Client: The target is a bacterial DUF2283 domain-containing protein: MKVFYDNEVDAAYIKFSNKKPSQVLELSDGFNVDVNEKKEIIGLEILDASKRIPLDSLFNWAIDKKQFITKRKSA

The starting nanobody, numbered sequentially, is: EVQLVESGGGLVQAGGSLRLFCAASGFTVSDYDFAWLRQAPGKRREWVALIYSLGSINYADSVKDRFTISRDNAKNTVSLQMNSLKPEDTAIYFCARRGKPHVDLWGQGTQVTVSS

The predicted pose of the binder on its target:
Amino acid sequence: MKVFYDNEVDAAYIKFSNKKPSQVLELSDGFNVDVNEKKEIIGLEILDASKRIPLDSLFNWAIDKKQFITKRKSA
Amino acid sequence: EVQLVESGGGLVQAGGSLRLFCAASGFTVSDYDFAWLRQAPGKRREWVALIYSLGSINYADSVKDRFTISRDNAKNTVSLQMNSLKPEDTAIYFCARRGKPHVDLWGQGTQVTVSS
């Protein structure tokens, strides 16, 4: 999963998959979801991101490491 | 060379209409996502409308039902029809070719001034 933010346009993109999207679905104002033909979520676009989420949260990820560590180490 | 050139800006009274055009050179508009953004004096640049290569269209809440983004593949242009204009719509309007979330090509901008 990759998180991108552009401060010139105040937009964020959370990429869940490297597969190509086939459709863009608007969930609500400023929230758009890329999906592929298999209905898999490719990414989430957040427009006017500073107005919609705390920007620091884009750079401060908390992963449940207990679940991650007990199953496998990230390489 | 690839470029975007905006036109159609000007001075208009509140309640009036304008149509902005964005002419693309060096690439095919139907292959890319596009946006109109605007910047008022002393304010940050903000999203106005988006048109995706996959067909979807989004608008900022402040312009919904007043502005219409469209694409003309034969003329290789993107347009923004602006109706019911308000003084707060006064800004420099930029056409942009997008990646996600970045803009990878900017136009030079066209001034829209809405007088009361």
């Amino acid at each position: 999963m990759k998180v991108f933010y552009d401060n010139e346009v105040d937009a964020a993109y959370i990429k869940f998959s490297n597969k190509k999207p086939s459709q863009v679905l608007e969930l609500s104002d400023g929230f758009n979801v890329d999906v592929n033909e298999k209905k898999e979520i490719i990414g989430l676009e957040i427009l006017d991101a500073s107005k919609r989420i705390p920007l620091d949260s884009l750079f401060n990820w908390a992963i449940d490491k207990k679940q991650f560590i007990t199953k496998r180490k990230s390489a | 060379e690839v470029q975007l050139v905006e036109s159609g800006g000007g001075l208009v009274q509140a309640g009036g209409s304008l149509r902005l055009f964005c002419a693309a050179s060096g690439f095919t508009v139907s292959d890319y996502d596009f946006a109109w953004l605007r910047q008022a004096p002393g304010k940050r640049r903000e999203w106005v409308a988006l048109i995706y290569s996959l067909g979807s269209i989004n608008y900022a809440d402040s312009v919904k039902d007043r502005f219409t983004i469209s694409r003309d593949n034969a003329k290789n242009t993107v347009s923004l029809q602006m109706n019911s204009l308000k003084p707060e719509d006064t800004a420099i309007y930029f056409c942009a070719r997008r990646g996600k979330p970045h803009v990878d090509l900017w136009g030079q901008g066209t001034q829209v001034t809405v007088s009361s």

Consultant: Nothing here has been made or tested; the structures and binding effects are all predictions.

Client: Does L50V with S56L improve binding to the target?

Consultant: No, the pair is predicted to be roughly neutral. In the binder's CDR2, Val50 only grazes target Leu47, where leucine packs. Leu56 gives up serine's hydrogen bond to the target's Val24 backbone but adds contact with Glu26 and Asn32. Losses and gains may cancel, and the starting design remains the parent.

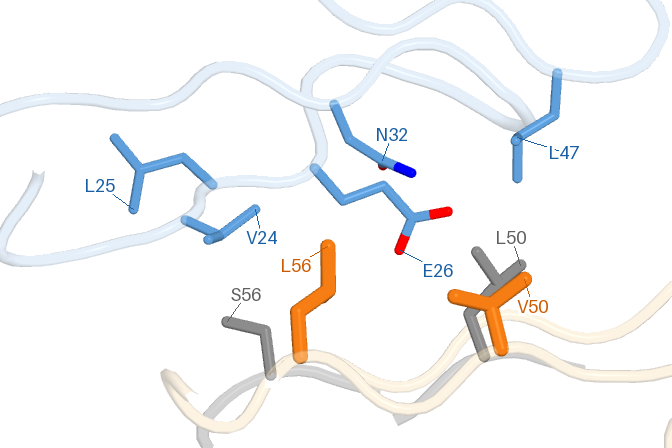
S56L and L50V near target Val24, Glu26, Asn32 and Leu47, with old side chains gray, new ones orange and target residues blue. Only one of the repeated predictions is pictured each time, with dashes for its possible hydrogen bonds; the text follows the consensus of the predictions, so the two can differ.

Client: Could Y52K with K100I weaken the interaction?

Consultant: Yes, the models suggest it does. Binder Tyr52 packs against target Val24 and Glu45 and hydrogen-bonds to Asn32 and Glu45; lysine offers only a Glu45 salt bridge. In CDR3, Ile100 still touches target Tyr13 but loses lysine's salt bridge to Asp34. Either substitution could be responsible.

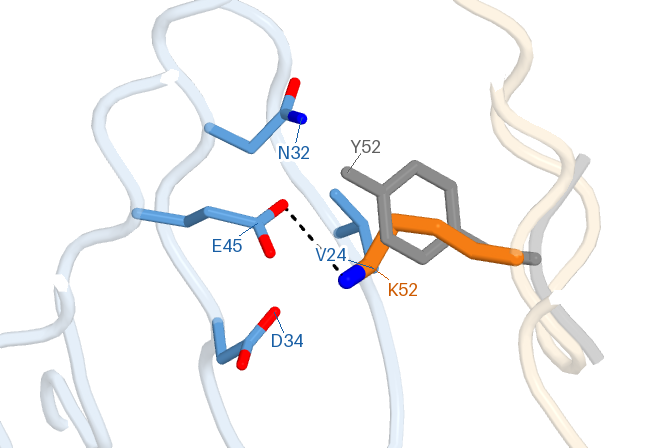
Y52K with target Val24, Asn32, Asp34 and Glu45.

Client: Does I57A undermine what the parent does well?

Consultant: Yes, predicted binding falls, and the candidate has no reliable docked position. Binder Ile57 has no lasting target contact, so contacts don't explain this. Its bulk may support CDR2.

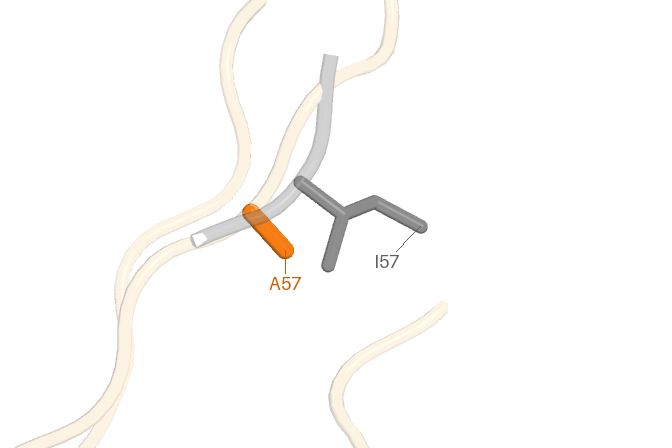
I57A, with no target residue close enough to draw.

Client: Is R98D a gain-of-affinity substitution?

Consultant: No, predicted affinity drops sharply, and the binding mode becomes uncertain. Arg98 in CDR3 forms a salt bridge with target Glu45, which aspartate would probably repel.

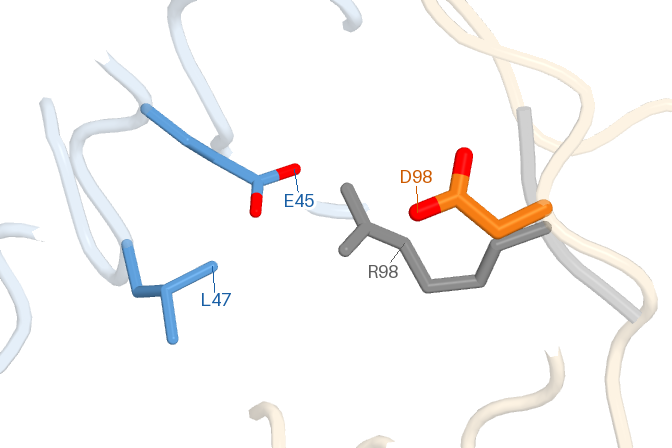
R98D with target Glu45 and Leu47.

Client: Does S56W with V103N improve binding?

Consultant: No, modelled binding is far worse, with no dependable pose. Tryptophan may be too bulky where binder Ser56 meets the target's Val24 backbone. Binder Val103 only brushes target Asp6 and Val9, but its replacement could also contribute.

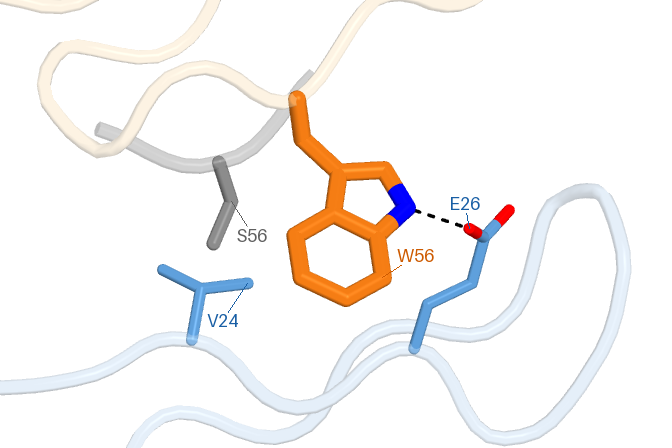
S56W with target Val24 and Glu26.

Client: Could K100H weaken the interaction?

Consultant: Yes, that is the prediction, and the candidate's placement is unclear. Binder Lys100 lies against target Tyr13 while its charged tip reaches Asp34. Histidine, shorter and mostly neutral, probably cannot do both.

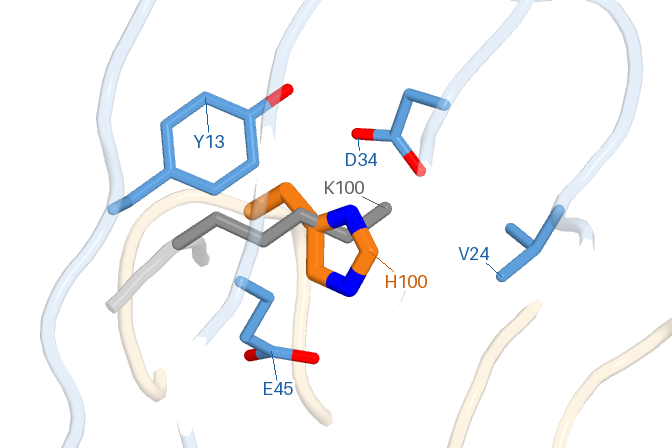
K100H with target Tyr13, Asp34 and Glu45.

Client: Does L54K with Y59N undermine the parent's binding?

Consultant: Yes, it is computed to bind worse, without a trustworthy pose. Binder Leu54 covers the target from Pro21 to Val24, while binder Tyr59 just grazes target Asp29. Losing leucine's packing may matter, but the two effects cannot be separated.

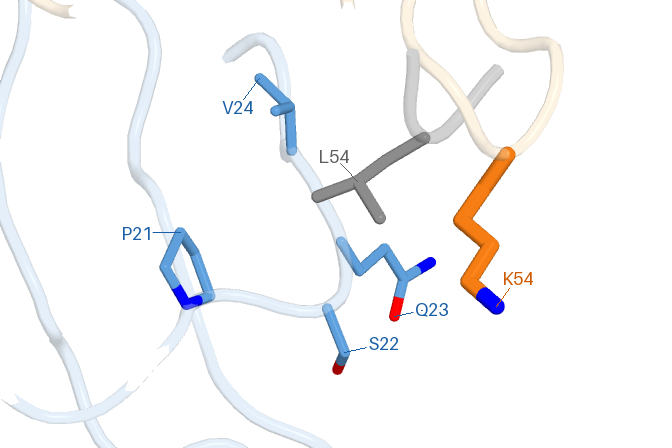
L54K with target Pro21, Ser22, Gln23 and Val24.

Client: Is K100N a gain-of-affinity substitution?

Consultant: No, expected affinity falls steeply, and no clear pose emerges. Asparagine lacks both the long chain that lysine lays on target Tyr13 and the charge for Asp34, so polarity alone seems insufficient.

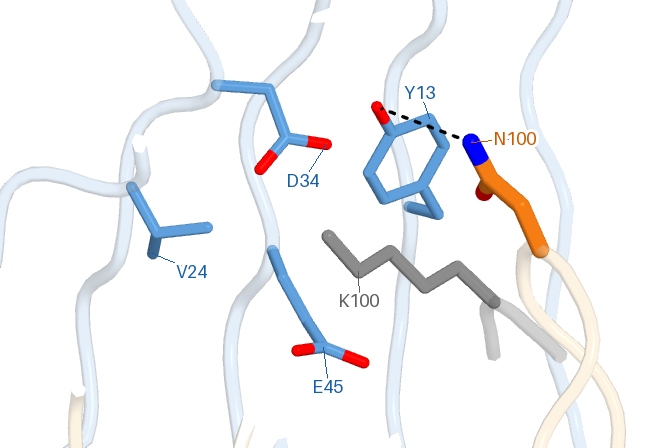
K100N with target Tyr13, Asp34 and Glu45.

Client: Does R98F improve binding?

Consultant: No, it is predicted to be much worse, with uncertain docking. Phenylalanine has neither a charge nor a hydrogen-bond donor, which likely leaves target Glu45 without the partner it has in arginine.

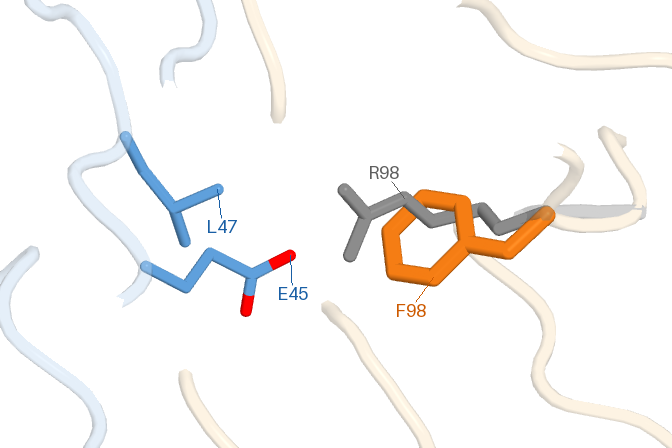
R98F laid onto the parent's pose, with target Glu45 and Leu47.

Client: Could Y52R weaken the interaction?

Consultant: Yes, the models indicate weaker binding. Arginine forms a salt bridge with target Glu45 but loses tyrosine's packing and its hydrogen bond to Asn32. As in the Lys52 candidate, binder Trp47, Ser56 and Pro101 also lose contacts, though binder Asn58 now touches target Leu47. The ring apparently helps seat the wider interface in a way that charge cannot.

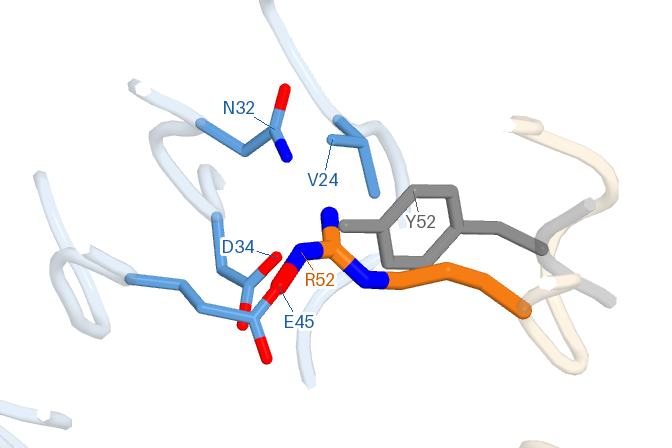
Y52R with target Val24, Asn32, Asp34 and Glu45.

Client: Does L54V with N58F undermine what the parent does well?

Consultant: No, it keeps pace in the predictions. Binder Val54 retains target Ser22 and Gln23 but lets go of Pro21 and Val24. Binder Phe58 exchanges asparagine's hydrogen bonds to target Glu26 and Asn32 for packing on those residues, Val24 and Leu25. The ring may offset the smaller valine; the parent is unchanged.

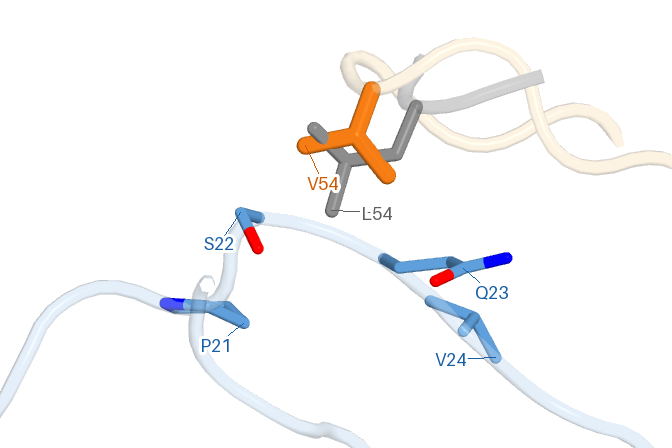
L54V with target Pro21, Ser22, Gln23 and Val24.

Client: Is L50N a gain-of-affinity substitution?

Consultant: No, computed affinity is about the same. Asparagine keeps little of leucine's contact with target Leu47, and binder Trp47 shifts from target Val9 and Ala11 to Asp48. New hydrogen bonds may compensate: binder Ser56 to target Asn32, and the binder's Leu54 backbone to that of target Val24. The substitution is not kept.

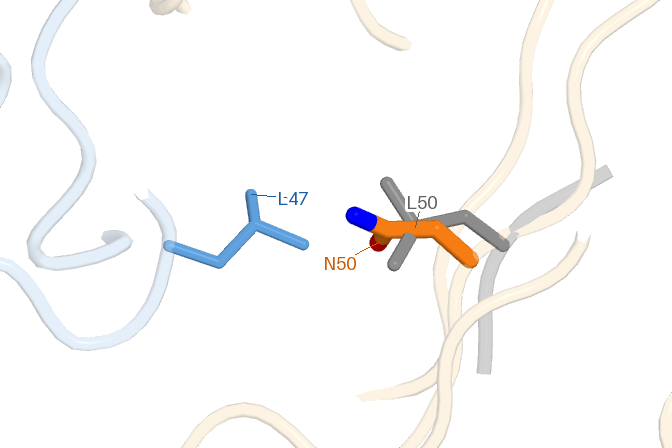
L50N with target Leu47.

Client: Does I57L with R98Y improve binding?

Consultant: Yes, predicted binding improves, and this candidate becomes the parent. Binder Tyr98 replaces the salt bridge to target Glu45 with a hydrogen bond and packing, and binder Lys100 now rests on Glu45 too. Binder Leu57 gains only a faint contact with target Glu26. Given the phenylalanine result, tyrosine's hydroxyl probably matters, although neither substitution can take the credit alone.

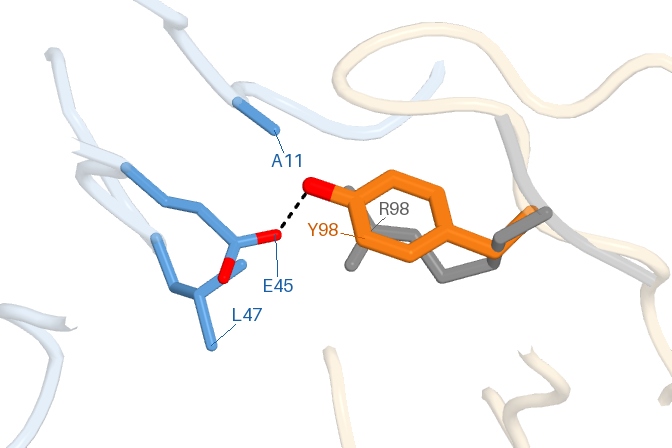
R98Y with target Ala11, Glu45 and Leu47.

Client: Could P101T weaken the interaction?

Consultant: Yes, severely according to the models, which find no convincing pose. Pro101 in CDR3 nestles among target Phe4, Tyr5, Ala11, Ala12 and Tyr13. Its compact, nonpolar ring likely fills that site while stiffening the loop, and threonine is both more polar and less constraining.

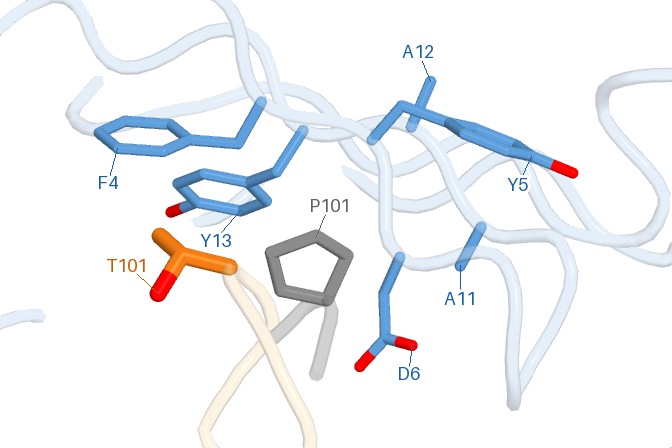
P101T with target Phe4, Tyr5, Ala11, Ala12 and Tyr13.

Client: Does N58W undermine what the parent does well?

Consultant: No, it is predicted to build on it, and it is carried forward. Binder Asn58 hydrogen-bonds to target Glu26, whereas tryptophan bonds to Asp29 and packs against Gly30 and Leu47. A broad ring with its own donor seems to suit this mixed acidic and nonpolar surface, even though binder Arg44 loses a hydrogen bond to the target's Asn7 backbone.

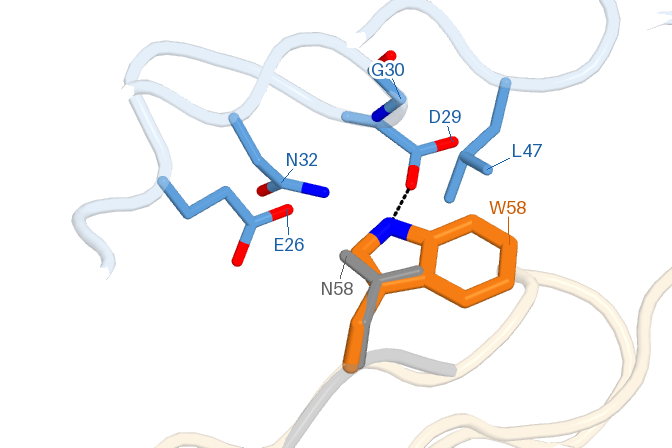
N58W with target Glu26, Asp29, Gly30, Asn32 and Leu47.

Client: Is L50F a gain-of-affinity substitution?

Consultant: No, modelled affinity is far lower. Leucine and phenylalanine both pack against target Leu47, so the contacts leave this unexplained. Since smaller residues are tolerated in earlier candidates, crowding is a possibility.

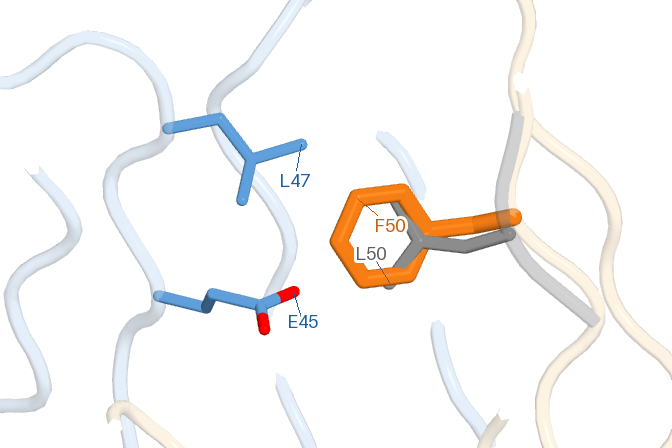
L50F with target Glu45 and Leu47.

Client: Does G99E improve binding?

Consultant: Yes, it is expected to, and it joins the parent. Neither glycine nor glutamate holds a target contact at this CDR3 position, so the cause is unclear. Replacing a flexible glycine might steady the loop.

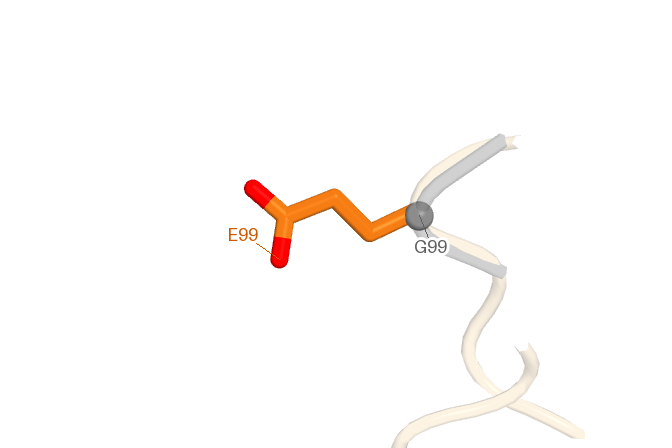
G99E, with no target residue close enough to draw.

Client: Could P101N weaken the interaction?

Consultant: Yes, the predicted loss is large. Of proline's contacts, asparagine keeps only target Phe4, and binder Lys100 stops packing on target Glu45. As with threonine, a polar replacement seems unable to fill the site or hold the loop's shape.

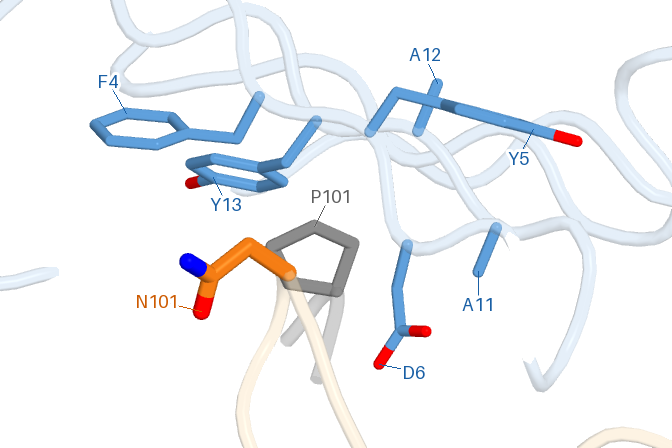
P101N with target Phe4, Tyr5, Ala11, Ala12 and Tyr13.

Client: Does L54Q with W58Q undermine the parent's binding?

Consultant: Yes, computed binding declines. Binder Gln54 loses target Pro21 and Val24, and binder Gln58 touches Asn32 in place of tryptophan's partners, Asp29 and Leu47. Binder Asp61 gains contacts with target Asp29, and binder Lys64 a salt bridge to Glu26, but these apparently cannot make up for the lost packing. The blame may lie with either substitution.

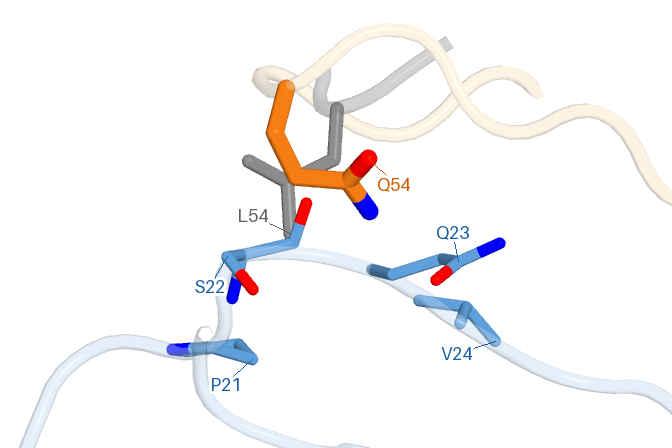
L54Q with target Pro21, Ser22, Gln23 and Val24.

Client: Which design is best overall?

Consultant: The one carrying I57L, N58W, R98Y and G99E. It is predicted to bind far better than the starting design, with moderate confidence in the modelled interface.

Its sequence is: EVQLVESGGGLVQAGGSLRLFCAASGFTVSDYDFAWLRQAPGKRREWVALIYSLGSLWYADSVKDRFTISRDNAKNTVSLQMNSLKPEDTAIYFCARYEKPHVDLWGQGTQVTVSS

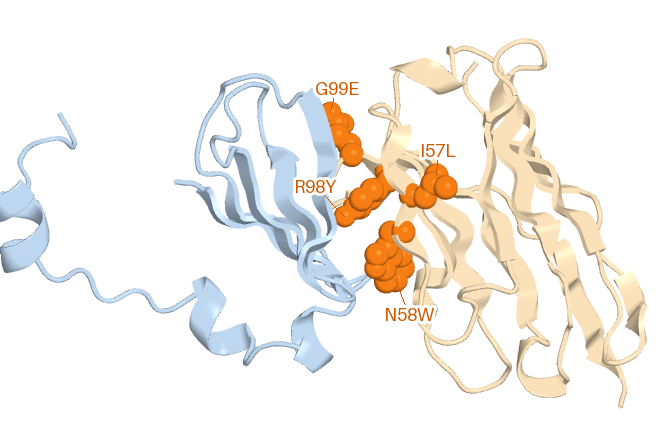
The final complex, with the target pale blue, the binder pale orange and the substituted side chains as orange spheres.

Client: What does this target want from a binder?

Consultant: The predictions favor side chains that combine packing with a well-placed polar group. In CDR3, that means Lys100 spanning target Tyr13 and Asp34, and a donor such as Tyr98 for Glu45, alongside Pro101 in the site by Phe4 and Tyr13. In CDR2, they favor Tyr52 against target Val24, Asn32 and Glu45, and Trp58 between Asp29 and Leu47. Binder Leu54 covers target Pro21 to Val24, while framework Leu37, Trp47 and Trp106 pack around target Val9, though those three are never varied. Glu99 is also favored, without a direct contact.

The models argue against polar replacements for binder Pro101, shorter uncharged residues at 100, aspartate or phenylalanine at 98, phenylalanine at 50 and alanine at 57. And although this face of the target is acidic, trading Tyr52 for a positive charge is predicted to cost more than it gains.